Designing a nanobody against ribosomal protein L18

The target is 50S ribosomal protein L18 from Mesangiospermae, or possibly one domain of it.

Target sequence: MVIPPPVRAPRVTQFLKPYVLKMHFTNQYVNAQVTHSPTATVASAASSQEKALRSTMENTRDVAAAAKIGKILGERLLLKDIPAVTVFLNRNQKYHGKVKAVIDSLREVGIKII

Starting nanobody, numbered sequentially rather than by an antibody scheme: QVQLQESGGGLVQAGGSLRLSCAASGRIGDRMTLAWFRQTPGKEREFVAAINIQIDSDLYADSVKGRLTISRGNAKNTVSLQMNVLKPDDTAVYYCAAIFFEDDRIEVYWGQGTQVTVSS

Predicted starting complex, target first:
């Protein structure tokens, strides 16, 4: 019965930033990246595989590593003037453990998460 | 498809409270954000509040911060907007929206809207 009002994609994205957090955890490493959704390009990323970061970590795959990667990614995002990201967790990800560590560390750095 | 049903609108005096509810049905996944928008005649629809249930995160427009609270409802796939200390400027049609990110695209489904009228 009710006809949905017309809403253009730009108005919806006024509060949902076009940057989407993606996280990948392997048996050895923590990887997090932020993509610019409209262009399908990587805006920033951080990984415990990075040589400079790996040498500063005792463990590259645990919750502490995930927290550090989240902090580093957040700092990199702020340097690029990206103050907010949107999170859509995959089917196999839940908000606990390493996933939570990355997201919470982004928040602590000052990145707005929605 | 996702279908949204709003309820709880009505007439209230300034300073009063209302609780809006939005029930979602259909292909409900963990990968969505639920939001409230509002629209007055002759103006563009504006953001009010959003909640990401996967990560227990919420966001508010500056104009409503501290007065309106978005939360997960008691019923499955329901969100609520508790509206306190209402002002005449809050008069609008309030729409629930489900926002998905799929295949690098943002898709939005809208409810029919519920009228909130705040009298002086």
């Amino acid at each position: 019965m009710v006809i949905p009002p017309p809403v253009r994609a730009p108005r919806v994205t006024q509060f949902l930033k076009p940057y989407v957090l993606k996280m990948h955890f392997t048996n050895q490493y923590v990887n997090a990246q932020v993509t610019h959704s409209p262009t399908a390009t990587v805006a920033s990323a951080a990984s415990s595989q990075e040589k400079a970061l790996r040498s500063t970590m005792e463990n590259t795959r645990d919750v502490a590593a995930a927290a550090k990667i989240g902090k580093i990614l957040g700092e990199r995002l702020l340097l690029k003037d990206i103050p907010a990201v949107t999170v859509f967790l995959n089917r196999n990800q839940k908000y606990h453990g390493k996933v939570k560590a990355v997201i919470d560390s982004l928040r602590e750095v000052g990145i707005k998460i929605i | 498809q996702v279908q949204l049903q709003e309820s709880g609108g009505g007439l209230v005096q300034a300073g009063g409270s209302l609780r809006l509810s939005c029930a979602a049905s259909g292909r409900i996944g963990d990968r969505m954000t639920l939001a409230w928008f509002r629209q007055t005649p002759g103006k563009e629809r504006e953001f009010v509040a959003a909640i990401n249930i996967q990560i227990d995160s919420d966001l508010y427009a500056d104009s409503v911060k501290g007065r309106l609270t978005i939360s997960r409802g008691n019923a499955k796939n329901t969100v609520s907007l508790q509206m306190n200390v209402l002002k005449p400027d809050d008069t609008a049609v309030y729409y629930c929206a489900a926002i998905f990110f799929e295949d690098d695209r943002i898709e939005v489904y809208w409810g029919q809207g519920t009228q909130v009228t705040v009298s002086s």

Every structure and every effect on binding described here is computed, not measured.

What happens if binder R31, which rests against target L89, is replaced in R31I? The substitution is predicted to be beneficial and is kept. I31 has no lasting contact itself, but its neighbor M32 now meets target L16 and F88, and binder T33 meets target F15. The gain may come indirectly, from how the CDR1 loop settles.

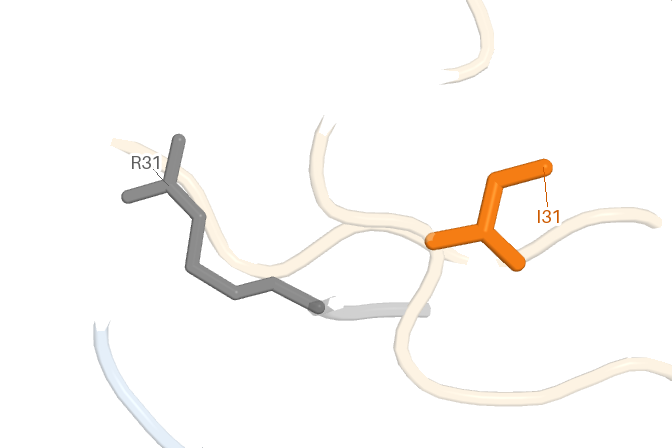
R31I, with no target residue near enough to draw; in close-ups the old side chain is gray, the new one orange and target residues blue. Only one of the repeated predictions is pictured each time, with dashes for its possible hydrogen bonds; the discussion ignores those that don't recur across predictions.

Binder L59 touches target F15, binder D104 forms a salt bridge with target K22, and binder I106 lies against target T13 and L16. How does L59R+D104I+I106Y fare? Predicted binding is far weaker, and the set is dropped. No reliable pose emerges. Losing a charge pair while disturbing hydrophobic contacts could explain this, though no single substitution can be blamed.

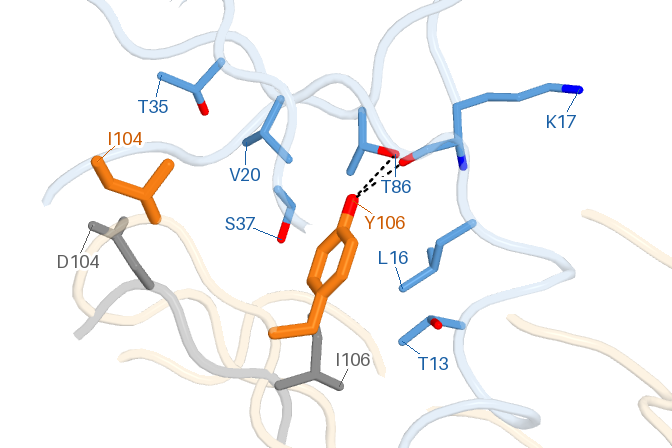
I106Y and D104I, with target residues including T13, L16 and V20.

What about Q54W+I99V+I106S? Binder Q54 touches target F88 and L89 and hydrogen-bonds to the latter's backbone, while binder I99 and I106 cover target F15, T13 and L16. The combination is predicted to be strongly deleterious and is discarded. The binder cannot be placed with confidence, perhaps because tryptophan cannot reproduce glutamine's hydrogen bond and the smaller residues bury less surface.

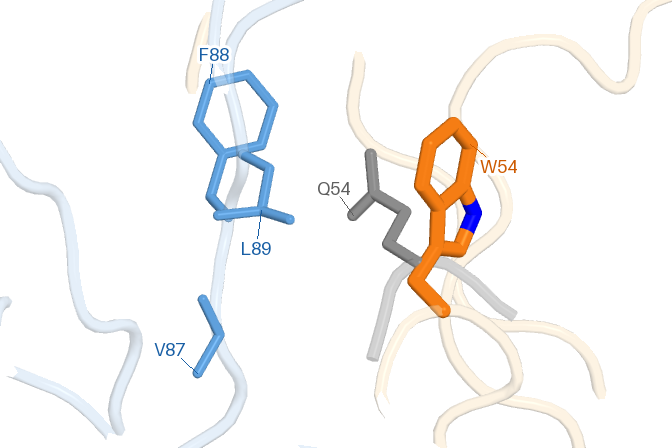
Q54W beside target V87, F88 and L89.

Can a charge replace the binder leucine that touches target F15, as in L59E? Predicted affinity is lower, so leucine stays. E59 gains a salt bridge to target R107 and a hydrogen bond to the backbone of target I113, but the pose shifts and binder T33 and A50 leave target F15. The polar gains apparently do not repay the loss of leucine.

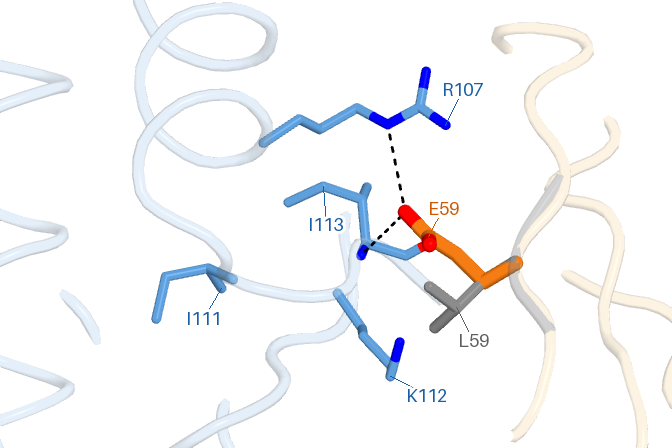
L59E with target R107, K112 and I113.

Binder A35 has no stable partner, binder S57 hydrogen-bonds to the backbone of target I113, and binder F101 touches target F88. What does A35V+S57L+F101L do? It is predicted to be neutral and is not adopted. In a shifted pose, L57 meets target Y95, R107 and I113, L101 still reaches target F88, and V35 remains unengaged. New packing may roughly offset the lost hydrogen bond.

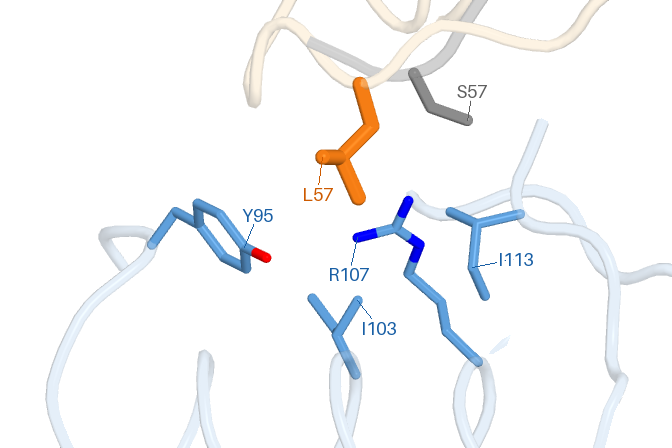
S57L among target Y95, I103, R107 and I113.

And D30E+A35M+I106V, which alters binder D30's salt bridge to target R91, the unengaged binder A35, and binder I106's contact with target T13 and L16? This round is predicted to be harmless but no improvement, so it is set aside. The pose moves and the bridge disappears, while M35 reaches target F15 and V106 meets target P18 and S37. Gains and losses seem to cancel.

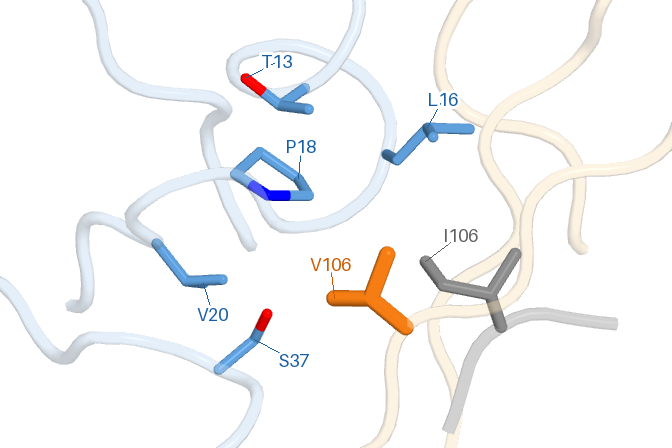
I106V with target T13, L16, P18 and S37.

Binder N52 hydrogen-bonds to the backbone of target V87. What follows from N52I alone? It underperforms severely in silico, and asparagine stays. There is no trustworthy pose to inspect, but isoleucine's side chain cannot form that bond, which suggests the bond helps anchor CDR2 to the target strand.

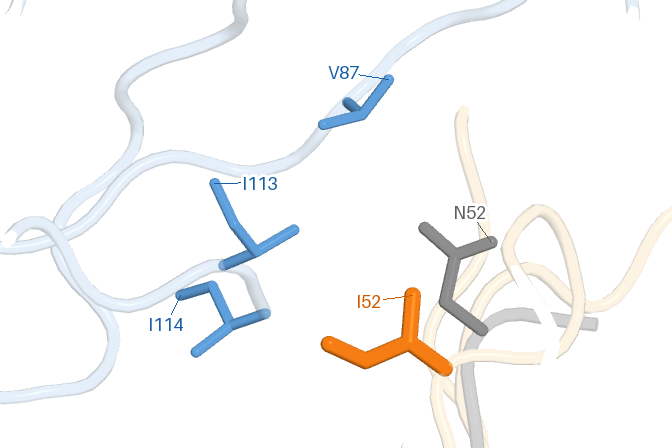
N52I near target V87, I113 and I114.

How does S57F compare, putting a ring where the binder's serine bonds to the backbone of target I113? It is predicted to be harmful and is rejected. F57 contacts target Y95, I103, R107 and I113, so touching more of the target is not enough. The rigid ring may fit too awkwardly to make up for the hydrogen bond.

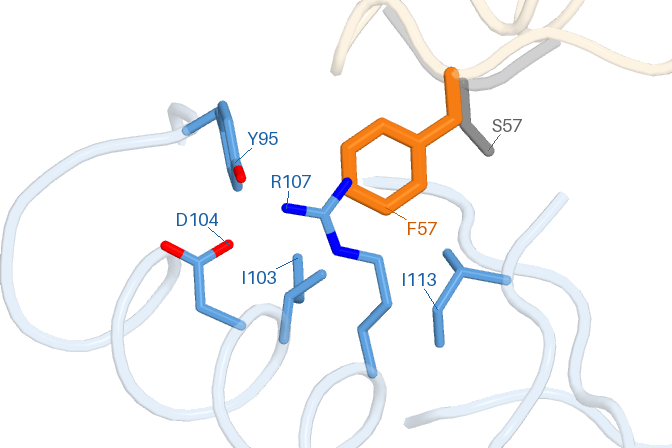
S57F among target Y95, I103, R107 and I113.

Binder D30 and D104 pair with target R91 and K22, and binder I55 nestles against target V87, L89 and Y95. What comes of enlarging all three in D30W+I55W+D104E? Predicted affinity is much lower, and none is kept. Both tryptophans find partners, but the pose shifts, both salt bridges go, and binder N52 loses its bond to target V87. The added bulk probably displaces the binder from these anchors.

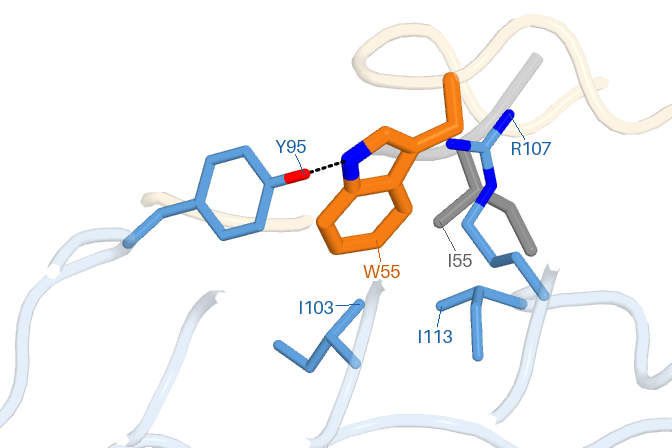
I55W with target Y95, I103, R107 and I113.

What of S57I+I99L+F101Y, where the old binder residues meet the target at the I113 backbone, F15 and F88, respectively? It outperforms in silico and joins R31I in the best design so far. The pose adjusts, with I57 against target R107 and I113, L99 against target L16, and Y101 across target V20 and F88. Binder N52 also gains a bond to the backbone of target I114. These moderate changes of shape plausibly improve the fit together.

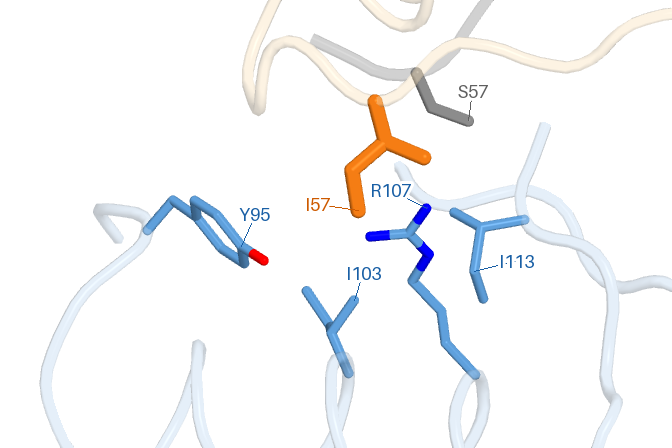
S57I among target Y95, I103, R107 and I113.

Binder T33 now leans on target I114. Does trimming it with T33A matter? Predicted binding is weaker, so threonine remains. Alanine only grazes target I114, and binder I106 loses target P18 and V20. Threonine may act as a small prop that supports packing elsewhere.

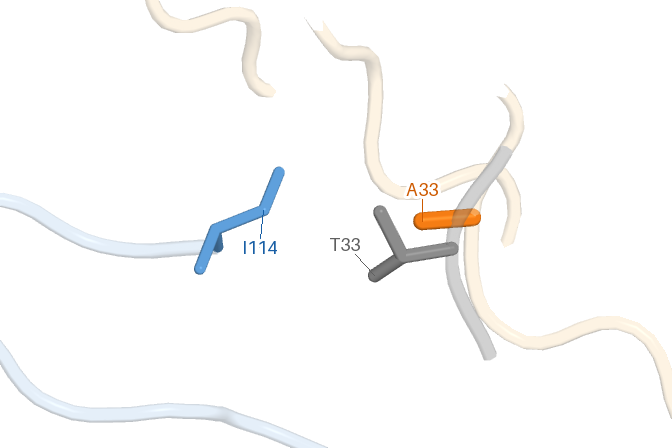
T33A beside target I114.

What happens with L59G+Y101L+I106L, given that binder L59 touches target K112, binder Y101 spans target V20 and F88, and binder I106 meets target P18, V20 and T86? The set is predicted to be deleterious and is dropped. In a shifted pose, G59 loses contact, L101 keeps both partners, and L106 retains target P18 while its backbone bonds to target S37. Removing leucine 59 is a plausible cause, consistent with L59E.

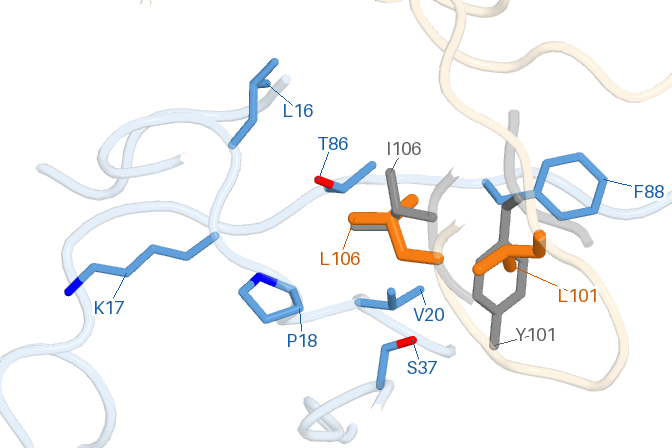
I106L and Y101L with target P18, V20, S37 and F88.

Binder D58 only brushes target R107. What is the effect of removing its charge in D58S? Predicted affinity is about unchanged, and aspartate is retained. Serine makes no persistent contact, suggesting that this marginal meeting of opposite charges contributes little.

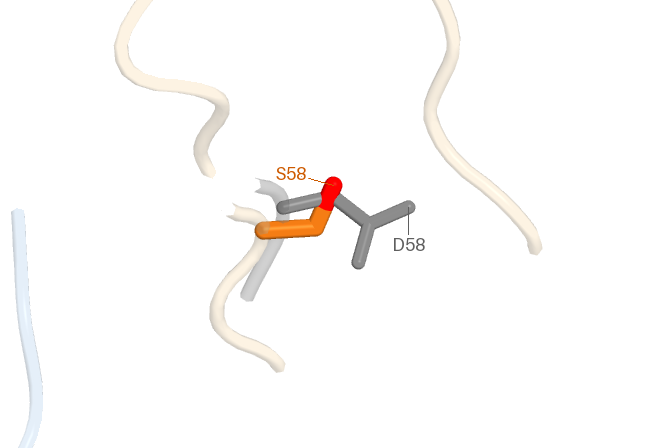
D58S, with no target residue close enough to show.

How does D30G+M32A+I106L turn out? Binder D30 now just skims target F88 and R91, binder M32 touches target T86 and F88, and binder I106 covers target P18, V20 and T86. This round is predicted to be helpful, and all three substitutions carry forward. G30 stays peripheral, A32 keeps target F88, and L106 preserves its position's contacts while adding a backbone hydrogen bond to target S37. That bond also appeared in a losing design, so the benefit may depend on intact packing or the slimmer CDR1.

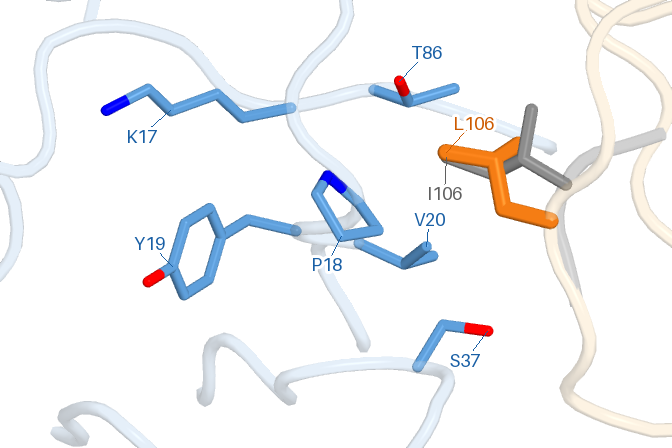
I106L with target P18, V20, S37 and T86.

Binder N52 bonds to the target backbone at V87 and I114, binder L99 touches target L16 and I114, and binder L106 sits as just described. Where does N52Y+L99I+L106I lead? Predicted binding is far weaker, and the set is rejected. The binder adopts a different pose, with Y52 bonding to the backbone of target F15. Both isoleucines were tolerated earlier, so suspicion falls on losing asparagine, as in N52I.

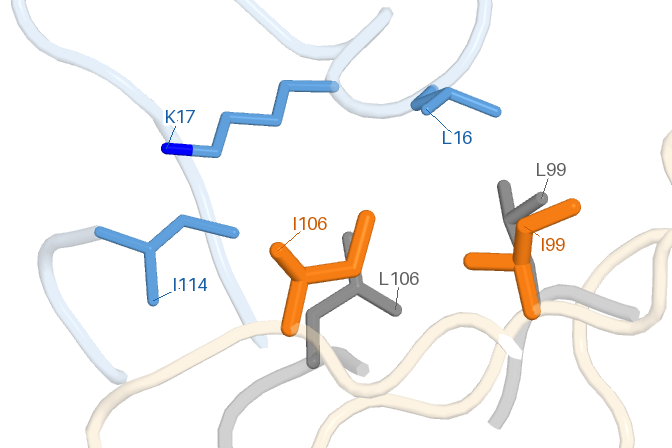
L106I and L99I with target L16, K17 and I114.

What does T33I+Y101L+D104Q do to a binder whose T33 rests on target I114, whose Y101 covers target V20 and F88, and whose D104 bonds with target K22 and S37? It underperforms in silico and is not kept. The pose slides, I33 moves to target F15 and F88, L101 loses target V20, and Q104 scarcely reaches either former partner. The missing salt bridge likely contributes, although it is not tested alone.

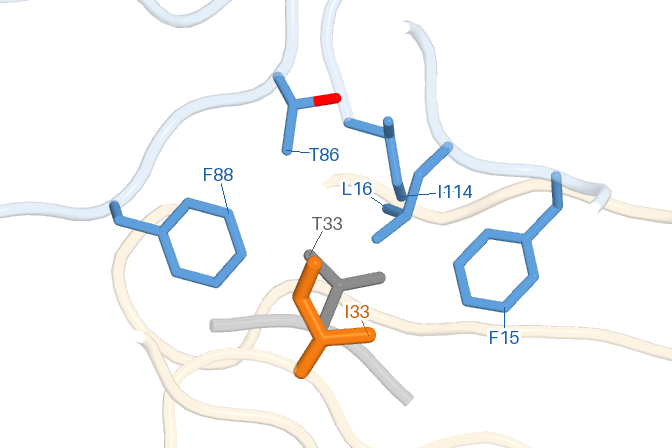
T33I with target F15, F88 and I114.

Binder L99 and Y101 cover target L16, I114, V20 and F88, while binder R105 lightly touches target S37. What should we expect from L99A+Y101S+R105H? It is predicted to be very harmful and is discarded. H105 gains a backbone bond to target S37, but A99 hardly reaches target L16 and S101 keeps only target F88. The small side chains probably leave this hydrophobic surface poorly covered.

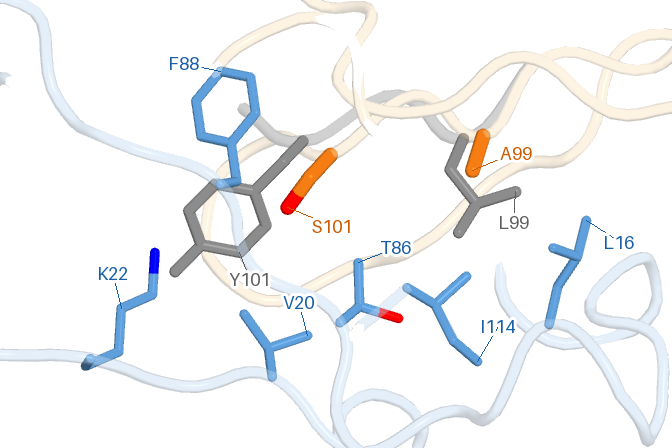
Y101S and L99A with target L16, V20, F88 and I114.

The best design overall carries D30G+R31I+M32A+S57I+I99L+F101Y+I106L. Its predicted binding is far stronger than that of the starting nanobody, and its interface is modelled with confidence.

Final sequence: QVQLQESGGGLVQAGGSLRLSCAASGRIGGIATLAWFRQTPGKEREFVAAINIQIDIDLYADSVKGRLTISRGNAKNTVSLQMNVLKPDDTAVYYCAALFYEDDRLEVYWGQGTQVTVSS

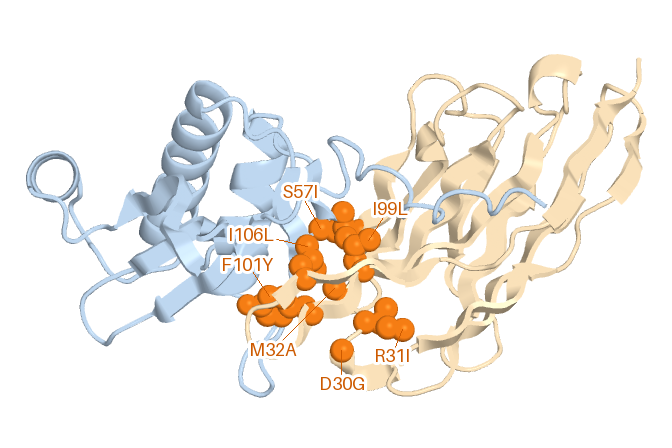
The whole final complex, with the target pale blue, the binder pale orange and side chains that differ from the start as orange spheres.

So what does this target want from a binder? The predictions favor hydrophobic packing held in register by a few polar anchors. The clearest anchor is binder N52, whose amide bonds to the target backbone at V87 and I114. Binder Q54 at the backbone of target L89 and binder D104 opposite target K22 also look worth keeping, though they were changed only in combinations.

Around these, the predictions favor medium aliphatic side chains: binder I55 and I57 near target Y95, binder L59 on target F15 and K112, binder L99 on target L16 and I114, and binder L106 on target P18, V20 and T86. Aromatic binder Y101 suits target V20 and F88, small binder T33 suits target I114, and the binder's framework F37, F47 and W110 cover the target loop around F15 and L16. The predictions argue against replacing binder N52, placing bulky rings at binder positions 55 or 57, putting a charge or glycine at 59, trimming 33 to alanine, and sharply shrinking 99 and 101 together.